The binder covers a patch formed by two helices and their neighbouring loops on a bacterial HMA domain-containing protein. One helix carries several basic side chains, the other an acidic pair, and small or nonpolar residues lie between them.

Target sequence: MSIKIKVNGMSCGHCKDRVEKGLAQLSGVKAVRVDLKAGTAEVEGDVTDDTLRTAIDDLGYTYGGHV

Starting nanobody: QVQLVESGGGLVQAGGSLRLSCAASGRTDGIRRMGWFRQAQGKEREFVATIGWRSGITYYTNSVKGRFTISRDDATNTVYLQMNSLKPEDTAIYYCAARVPSGSVSYDSESDYDYWGQGTQVTVSS

Modelled complex:
């Protein structure tokens, strides 16, 4: 399963790596790809919206929902 | 206010292990992230590890990766730092820190944390 989410606030030079490495730690996540220009993260695996929203908030970003 | 109390520091031989604890009390319902910093004599306080309180997402400074593990216990509002394969250069005062909601996306600066413990000494002898 793969979903793409909007992540607002990824303005720093290290944001891609932080979000990718952070979300990859979540149970059920197999791969994460961040597109800084689009402001999105594509998440492959078995993971809920609530889990992704909580993780994004914990990192200090704003969860923008499914793309 | 949030109070943070560290424990578990002490003297240990190189190659040994210690587990630090940091218990949070007071108005803890807003904690978003907790972490550990350390300060060796004559040096600036440096980031060690951090954990997202709800998500469990962790980050470590490079010099401790593979040796230190940060974890949390939601039921007791306690964060732990398991330190294995200790080296003399790990000798420092270790500080627990907590962050409440903010707009900051960073996690490895002192300014990212709102509350601090008093520190616990870790001394690693050769």
């Amino acid at each position: 399963m793969s979903i793409k989410i909007k992540v607002n606030g990824m303005s720093c030079g290290h944001c891609k790596d932080r979000v990718e490495k952070g979300l990859a730690q979540l149970s059920g996540v197999k791969a994460v790809r961040v597109d800084l220009k689009a402001g999105t993260a594509e998440v492959e695996g078995d993971v809920t919206d609530d889990t992704l929203r909580t993780a994004i908030d914990d990192l200090g970003y704003t969860y923008g929902g499914h793309v | 206010q949030v109070q943070l109390v560290e424990s578990g520091g002490g003297l240990v031989q190189a190659g040994g292990s210690l587990r630090l604890s940091c218990a949070a009390s007071g108005r803890t319902d807003g904690i978003r992230r907790m972490g550990w910093f350390r300060q060796a004599q004559g040096k600036e306080r440096e980031f060690v590890a951090t954990i997202g309180w709800r998500s469990g997402i962790t980050y470590y400074t490079n010099s401790v990766k593979g040796r230190f593990t940060i974890s949390r216990d939601d039921a007791t509002n306690t964060v732990y730092l398991q330190m294995n394969s200790l080296k003399p250069e790990d000798t420092a005062i270790y500080y627990c820190a907590a962050r409440v909601p903010s707009g900051s996306v960073s996690y490895d600066s002192e300014s990212d944390y709102d509350y601090w413990g008093q520190g616990t000494q870790v001394t690693v002898s050769s």

Nothing here comes from binding measurements: every structure and every outcome is a prediction. Residues are numbered sequentially along each chain, not by an antibody scheme.

At the start, the nanobody's CDR2 spans both helices, from target Gln25 to Asp58. CDR1 also reaches target Asp58, while CDR3 rests against target Arg18, Gly60 and Tyr61. Each mutant is made from, and compared with, the best design so far, called the incumbent. All edits are in the binder.

## Mutant 1: S106G

Does S106G leave the target bound more firmly than the incumbent does?

Result: Yes, more firmly, by prediction. In CDR3, Ser106 only grazes target Arg18, as does the glycine replacing it. Elsewhere, binder Arg32 gains a salt bridge to target Asp57. The local contacts do not explain the gain, though glycine may let the loop settle more comfortably. S106G is carried forward.

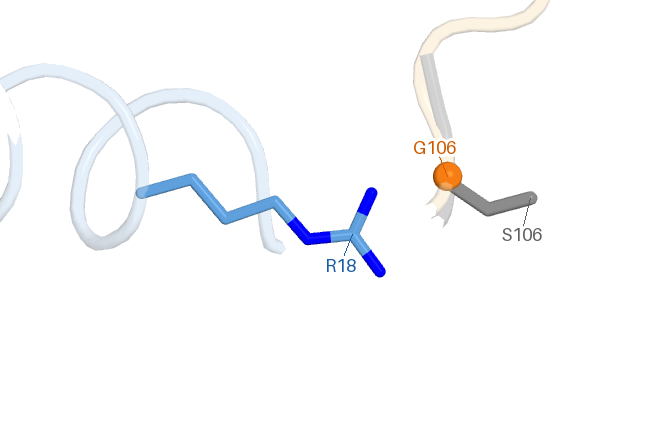
S106G beside target Arg18, with the old side chain in gray, the new residue in orange and target residues in blue. These views use one predicted model apiece and draw its polar contacts as dashes; a bond that most other predictions lack is treated as absent in the text.

## Mutant 2: T58I/Y107D

If T58I/Y107D were made, would you expect a stronger or weaker binder?

Result: Neither; predicted binding is comparable. At CDR2 position 58, isoleucine keeps the backbone hydrogen bond to target Gln25 but loses the one from threonine's hydroxyl. In CDR3, Tyr107 lies against target Arg18, whereas aspartate merely brushes target Cys12, His14 and Arg18. Binder Arg33 and Ile57 gain packing, although Arg33 also nears the like charge of target Arg18. Gains and losses may cancel, and the incumbent stays.

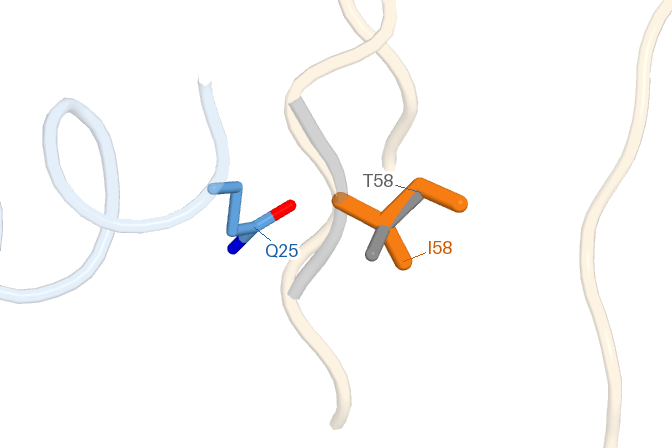
T58I beside target Gln25.

## Mutant 3: V105L

What is the net effect on binding when the incumbent receives V105L?

Result: A predicted net loss. Val105 in CDR3 sits against target Gly60 and Tyr61, and its backbone hydrogen-bonds to target Arg18. Leucine retains only the Gly60 contact, suggesting that the longer side chain fits this loop less well. Added packing between binder Ile57 and target Leu59 does not compensate, so valine stays.

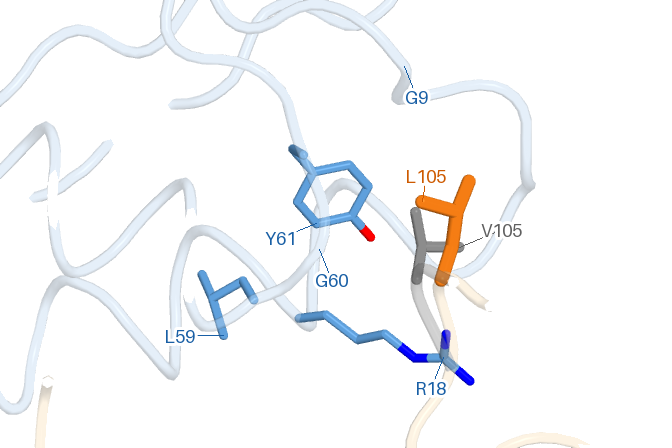
V105L among target Gly9, Arg18, Leu59, Gly60 and Tyr61.

## Mutant 4: Y59D

Does Y59D render the nanobody less effective at binding the target?

Result: Yes, less effective in the model. Tyr59 in CDR2 covers target Gly22 and Leu59 and hydrogen-bonds to the backbone of target Arg18. Aspartate trades all this for a salt bridge to target Lys21. Binder Lys65 also comes near that lysine, and binder Val105 loses its packing against target Gly60. One charge pair seems a poor substitute for a ring spanning both helices. The edit is dropped.

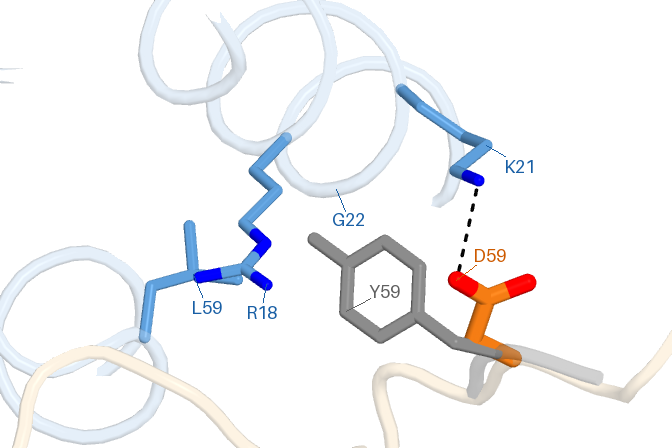
Y59D with target Arg18, Lys21, Gly22 and Leu59.

## Mutant 5: G103P/D108Y

What verdict would you give G103P/D108Y for binding the target?

Result: Unfavourable; computed binding goes down. CDR3 position 103 makes no lasting target contact as glycine or proline, and position 108 only skims target Arg18 as aspartate or tyrosine. The contacts leave the loss unexplained; a stiffer loop or the missing negative charge could contribute. Neither edit is kept.

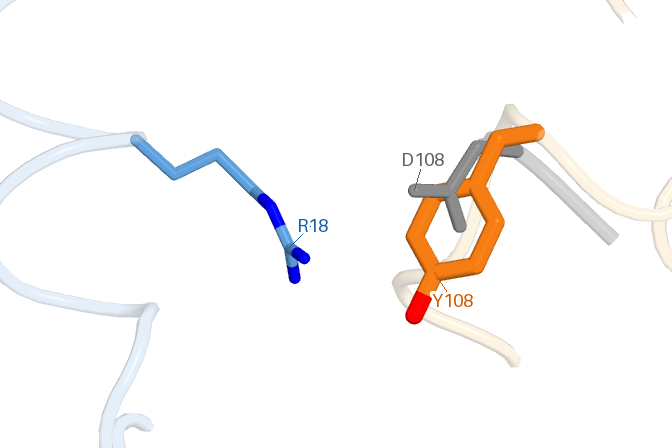
D108Y beside target Arg18.

## Mutant 6: T58V

Does T58V undermine what the incumbent already does well?

Result: No, it is predicted to keep pace. Like isoleucine earlier, valine preserves the backbone hydrogen bond to target Gln25 and gives up the side-chain one. The salt bridge from binder Arg32 to target Asp57 also goes. Threonine's hydroxyl appears dispensable, but without a gain the incumbent stands.

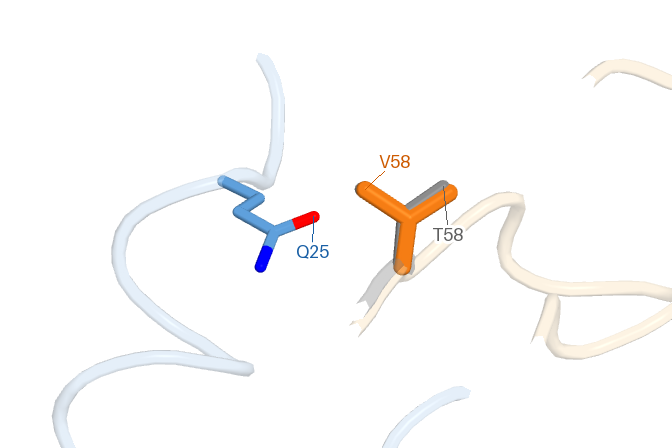
T58V beside target Gln25.

## Mutant 7: G52L/S55Y

Would you expect G52L/S55Y to hold the target more firmly than the incumbent does?

Result: No, far less firmly, by prediction. In CDR2, Gly52 lightly touches target Asp58, while Ser55 nestles against target Ala55 and Asp58 and hydrogen-bonds to the latter through both backbone and side chain. The mutant cannot be placed reliably, so its contacts are unknown. Crowding is a plausible cause, from either edit or both. Both are discarded.

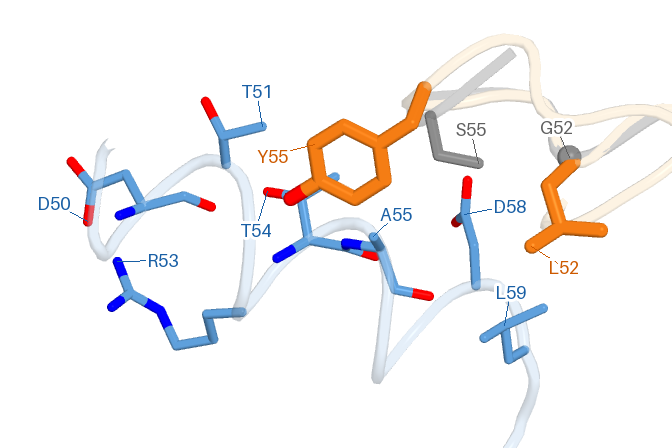
G52L/S55Y laid onto the incumbent's pose, near target residues including Thr54, Ala55, Asp58 and Leu59.

## Mutant 8: R32N/G106N

Would you call the R32N/G106N mutant a stronger or weaker binder?

Result: Weaker, as modelled. In CDR1, Arg32's salt bridge to target Asp57 gives way to asparagine's faint contact with target Asp57 and Asp58. In CDR3, Asn106 gains a hydrogen bond to target Arg18, which glycine hardly reached. The lost charge or the added bulk in the loop may outweigh that bond. The incumbent is unchanged.

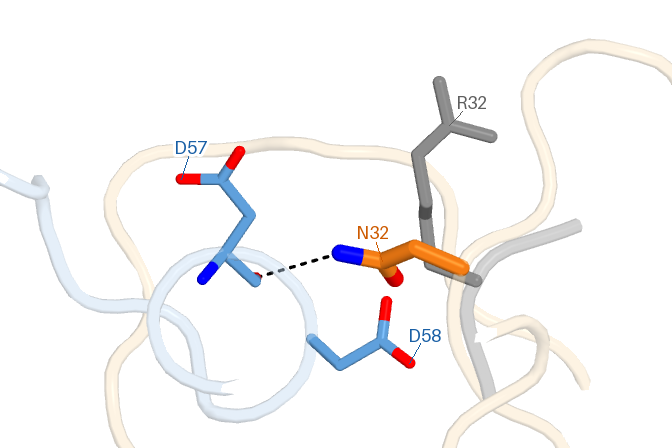
R32N beside target Asp57 and Asp58.

## Mutant 9: I57R

What is the net effect on binding of altering the incumbent with I57R?

Result: A large predicted loss. Ile57 in CDR2 fits against target Gly22, Leu26 and Ala55, a nonpolar patch between the helices. With arginine, no trustworthy arrangement of the complex emerges. A long, charged side chain probably finds neither room nor a partner there. Isoleucine stays.

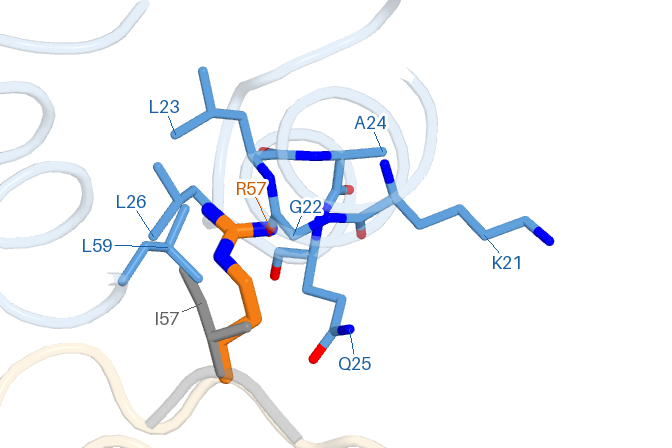
I57R laid onto the incumbent's pose, with target Lys21 through Leu26 and Leu59.

## Mutant 10: D108L

Does D108L make the nanobody less effective at binding?

Result: Yes, it is computed to be less effective. Binder Asp108 has a marginal contact with target Arg18, and leucine has no persistent contact at all. Binder Arg32 also loses its salt bridge to target Asp57. Aspartate may supply an attraction to the arginine that needs little direct touch. The edit is set aside.

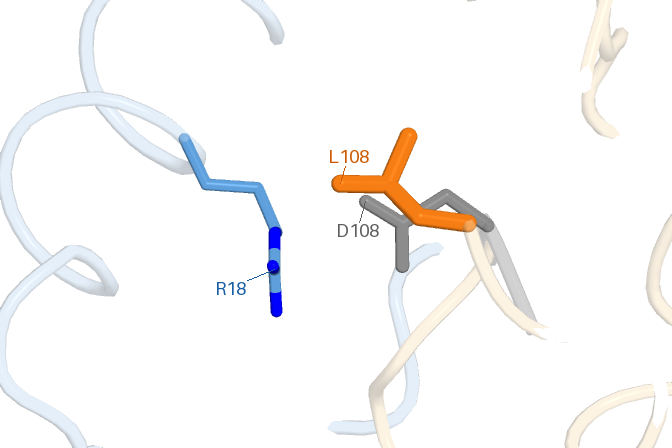
D108L beside target Arg18.

## Mutant 11: S55F/S104I

What is your verdict on S55F/S104I for binding the target?

Result: Strongly unfavourable; predicted binding falls sharply. Phenylalanine removes the hydroxyl that binder Ser55 offers target Asp58, while isoleucine replaces CDR3 Ser104, which only brushes target Gly60. The new complex is too uncertain to read contacts from. Both mutants with a ring at binder position 55 fare badly, which suggests tight space, though neither isolates that edit. The incumbent remains.

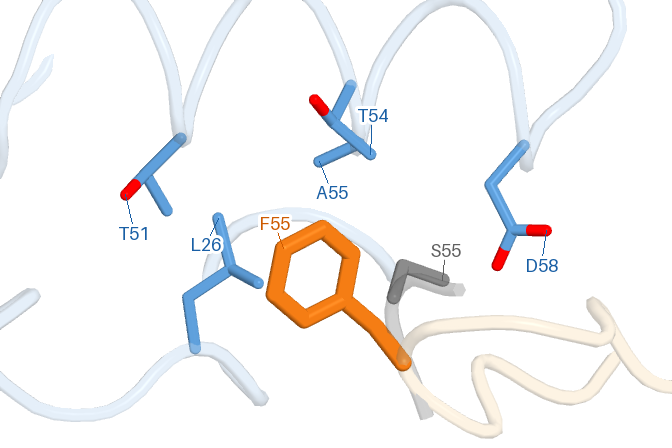
S55F among target Leu26, Thr51, Thr54, Ala55 and Asp58.

## Mutant 12: R99I/V105Y

Does R99I/V105Y undermine the incumbent's hold on the target?

Result: Yes, the model says it does. In CDR3, Arg99 hydrogen-bonds to the backbone of target Asp58, whereas isoleucine makes no stable contact. Binder Tyr105 keeps valine's packing against target Gly60 and Tyr61 but lacks its backbone bond to target Arg18. Binder Arg32 swaps its salt bridge for packing against target Asp58. Any of these lost polar contacts could matter, and neither edit is kept.

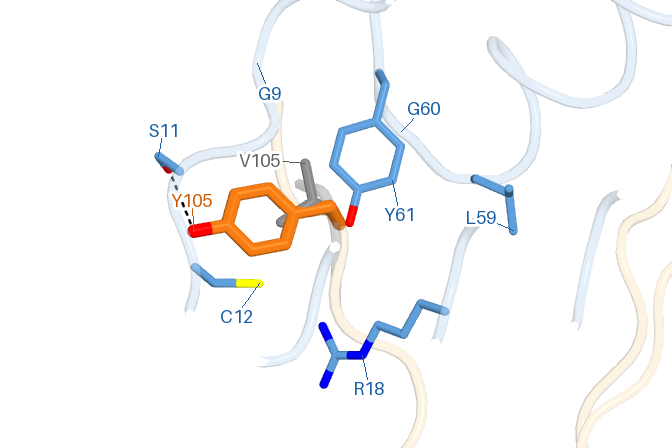
V105Y with target residues including Cys12, Arg18, Gly60 and Tyr61.

## Mutant 13: D108Y

Does D108Y alone leave the target more firmly bound?

Result: No, less firmly, by prediction. Aspartate and tyrosine both just graze target Arg18, so contacts do not account for the difference. This edit evidently costs binding in the model even without G103P. Since leucine also does worse, the negative charge is the likely asset. Binder Asp108 stays.

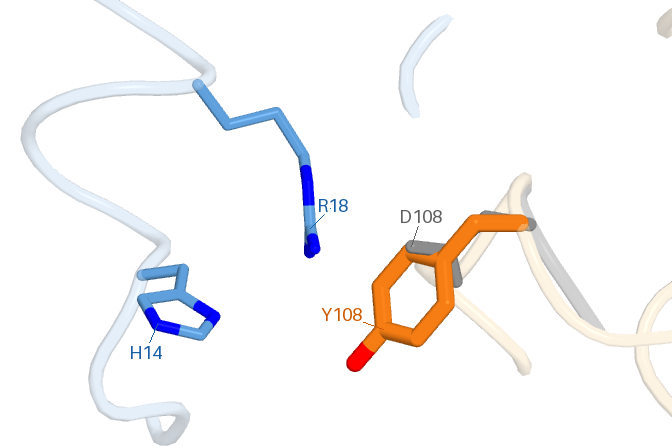
D108Y near target His14 and Arg18.

## Mutant 14: R33M

If R33M were made, would the binder be stronger or weaker?

Result: Stronger, as computed. In CDR1, Arg33's hydrogen bond to the backbone of target Asp58 is replaced by methionine lying against target Leu59. Binder Trp53 gains a backbone hydrogen bond to target Asp58, and binder Arg99 bonds to the backbone of target Leu59. Binder Arg32 trades its salt bridge for packing against target Asp58, packing that binder Ser55 loses. A flexible, uncharged side chain probably suits the leucine and reduces positive charge near target Arg18. R33M joins S106G in the incumbent.

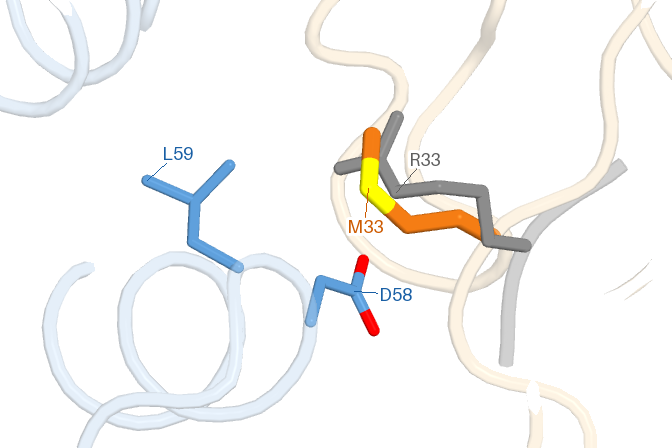
R33M beside target Asp58 and Leu59.

## Mutant 15: G106A

What net effect does G106A have on binding?

Result: No net effect is predicted. Alanine, like glycine, scarcely meets target Arg18, and binder Ser55 regains its packing against target Asp58. A methyl group is tolerated, so glycine's earlier advantage over serine is unlikely to rest on flexibility alone. The incumbent keeps glycine.

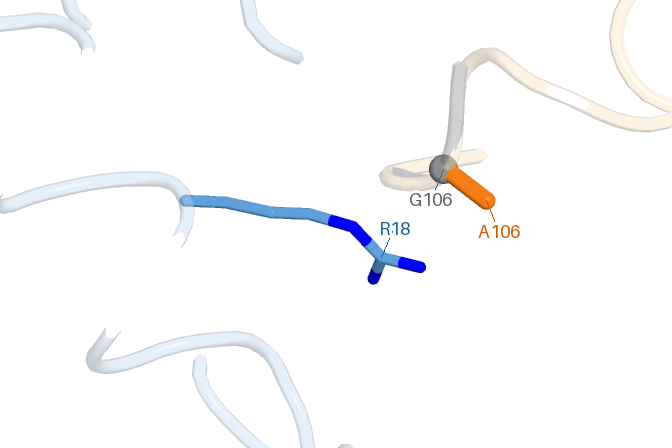
G106A beside target Arg18.

## Mutant 16: R32Y

Does R32Y render the binder less effective against the target?

Result: Yes, less effective by prediction. Binder Arg32 now leans on target Asp58, and tyrosine contacts both target Asp57 and Asp58. The broader packing does not help, perhaps because these acids favour a positive neighbour even without a salt bridge. That would also fit the loss with R32N/G106N. Arginine stays.

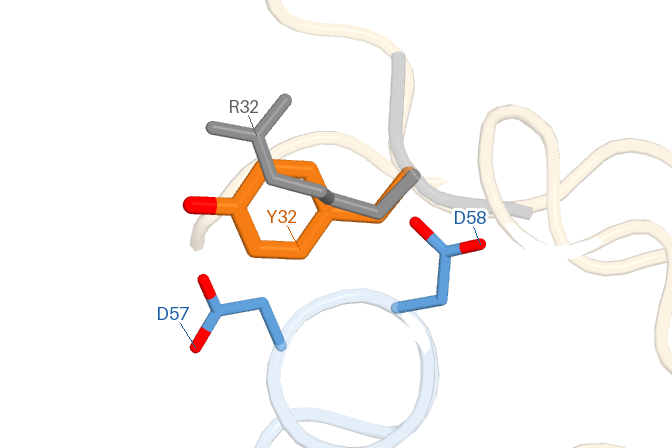
R32Y beside target Asp57 and Asp58.

## Mutant 17: Y107D/D114A

What verdict would you give Y107D/D114A?

Result: Favourable; predicted binding goes up. In CDR3, Tyr107's packing against target Arg18 becomes aspartate's light touch on target His14 and Arg18. Position 114 has no regular target contact before or after. Binder Met33 and Ser55 gain packing against target Asp58, and binder Ile57 against target Leu59, while binder Arg99 loses its hydrogen bonds to the target backbone. Aspartate may suit the basic helix, but neither edit is isolated, and Y107D brought no gain alongside T58I. Both edits are carried forward.

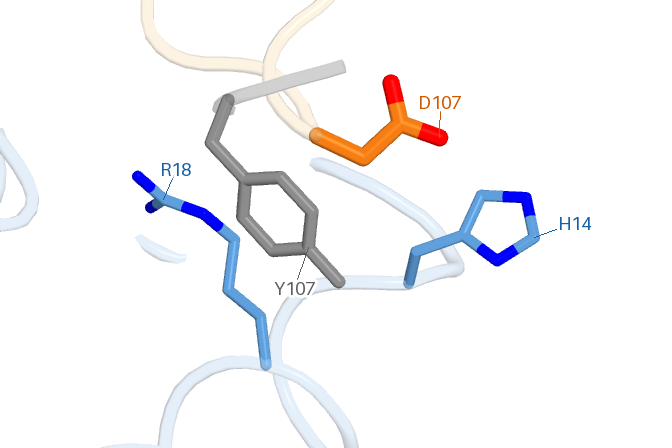
Y107D near target His14 and Arg18, with the old binder laid onto the new pose.

## What the target wants

The best design is S106G/R33M/Y107D/D114A. It is predicted to bind far better than the start, with a confidently modelled interface.

Final sequence: QVQLVESGGGLVQAGGSLRLSCAASGRTDGIRMMGWFRQAQGKEREFVATIGWRSGITYYTNSVKGRFTISRDDATNTVYLQMNSLKPEDTAIYYCAARVPSGSVGDDSESDYAYWGQGTQVTVSS

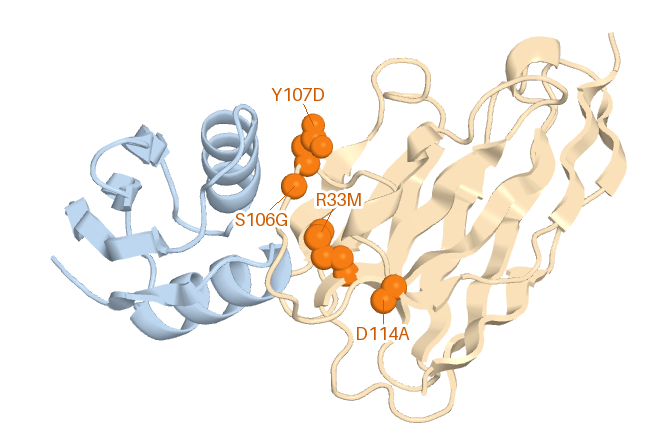
The final complex, with the target pale blue, the binder pale orange and the side chains changed by S106G/R33M/Y107D/D114A as orange spheres.

The predictions favour a closely fitted CDR2. Binder Trp53, Arg54 and a small, polar Ser55 hydrogen-bond to target Asp58, with Arg54 adding a salt bridge. Nonpolar Ile57 and aromatic Tyr59 of the binder cover the patch around target Gly22 and Leu59. Binder position 58 holds target Gln25 through its backbone and tolerates valine.

Around this core, they favour a binder with positive Arg32 by the acidic helix, methionine at 33, compact Val105 against target Gly60 and Tyr61, and glycine or alanine at 106. Binder Asp108, which ends up in a salt bridge with target Arg18, is worth keeping, while Asp107 and Ala114 are supported only as a pair. The predictions argue against arginine at binder position 57, aspartate at 59, larger side chains at 105, removing the charge at 32 or 108 and, less certainly, added bulk around 52 and 55.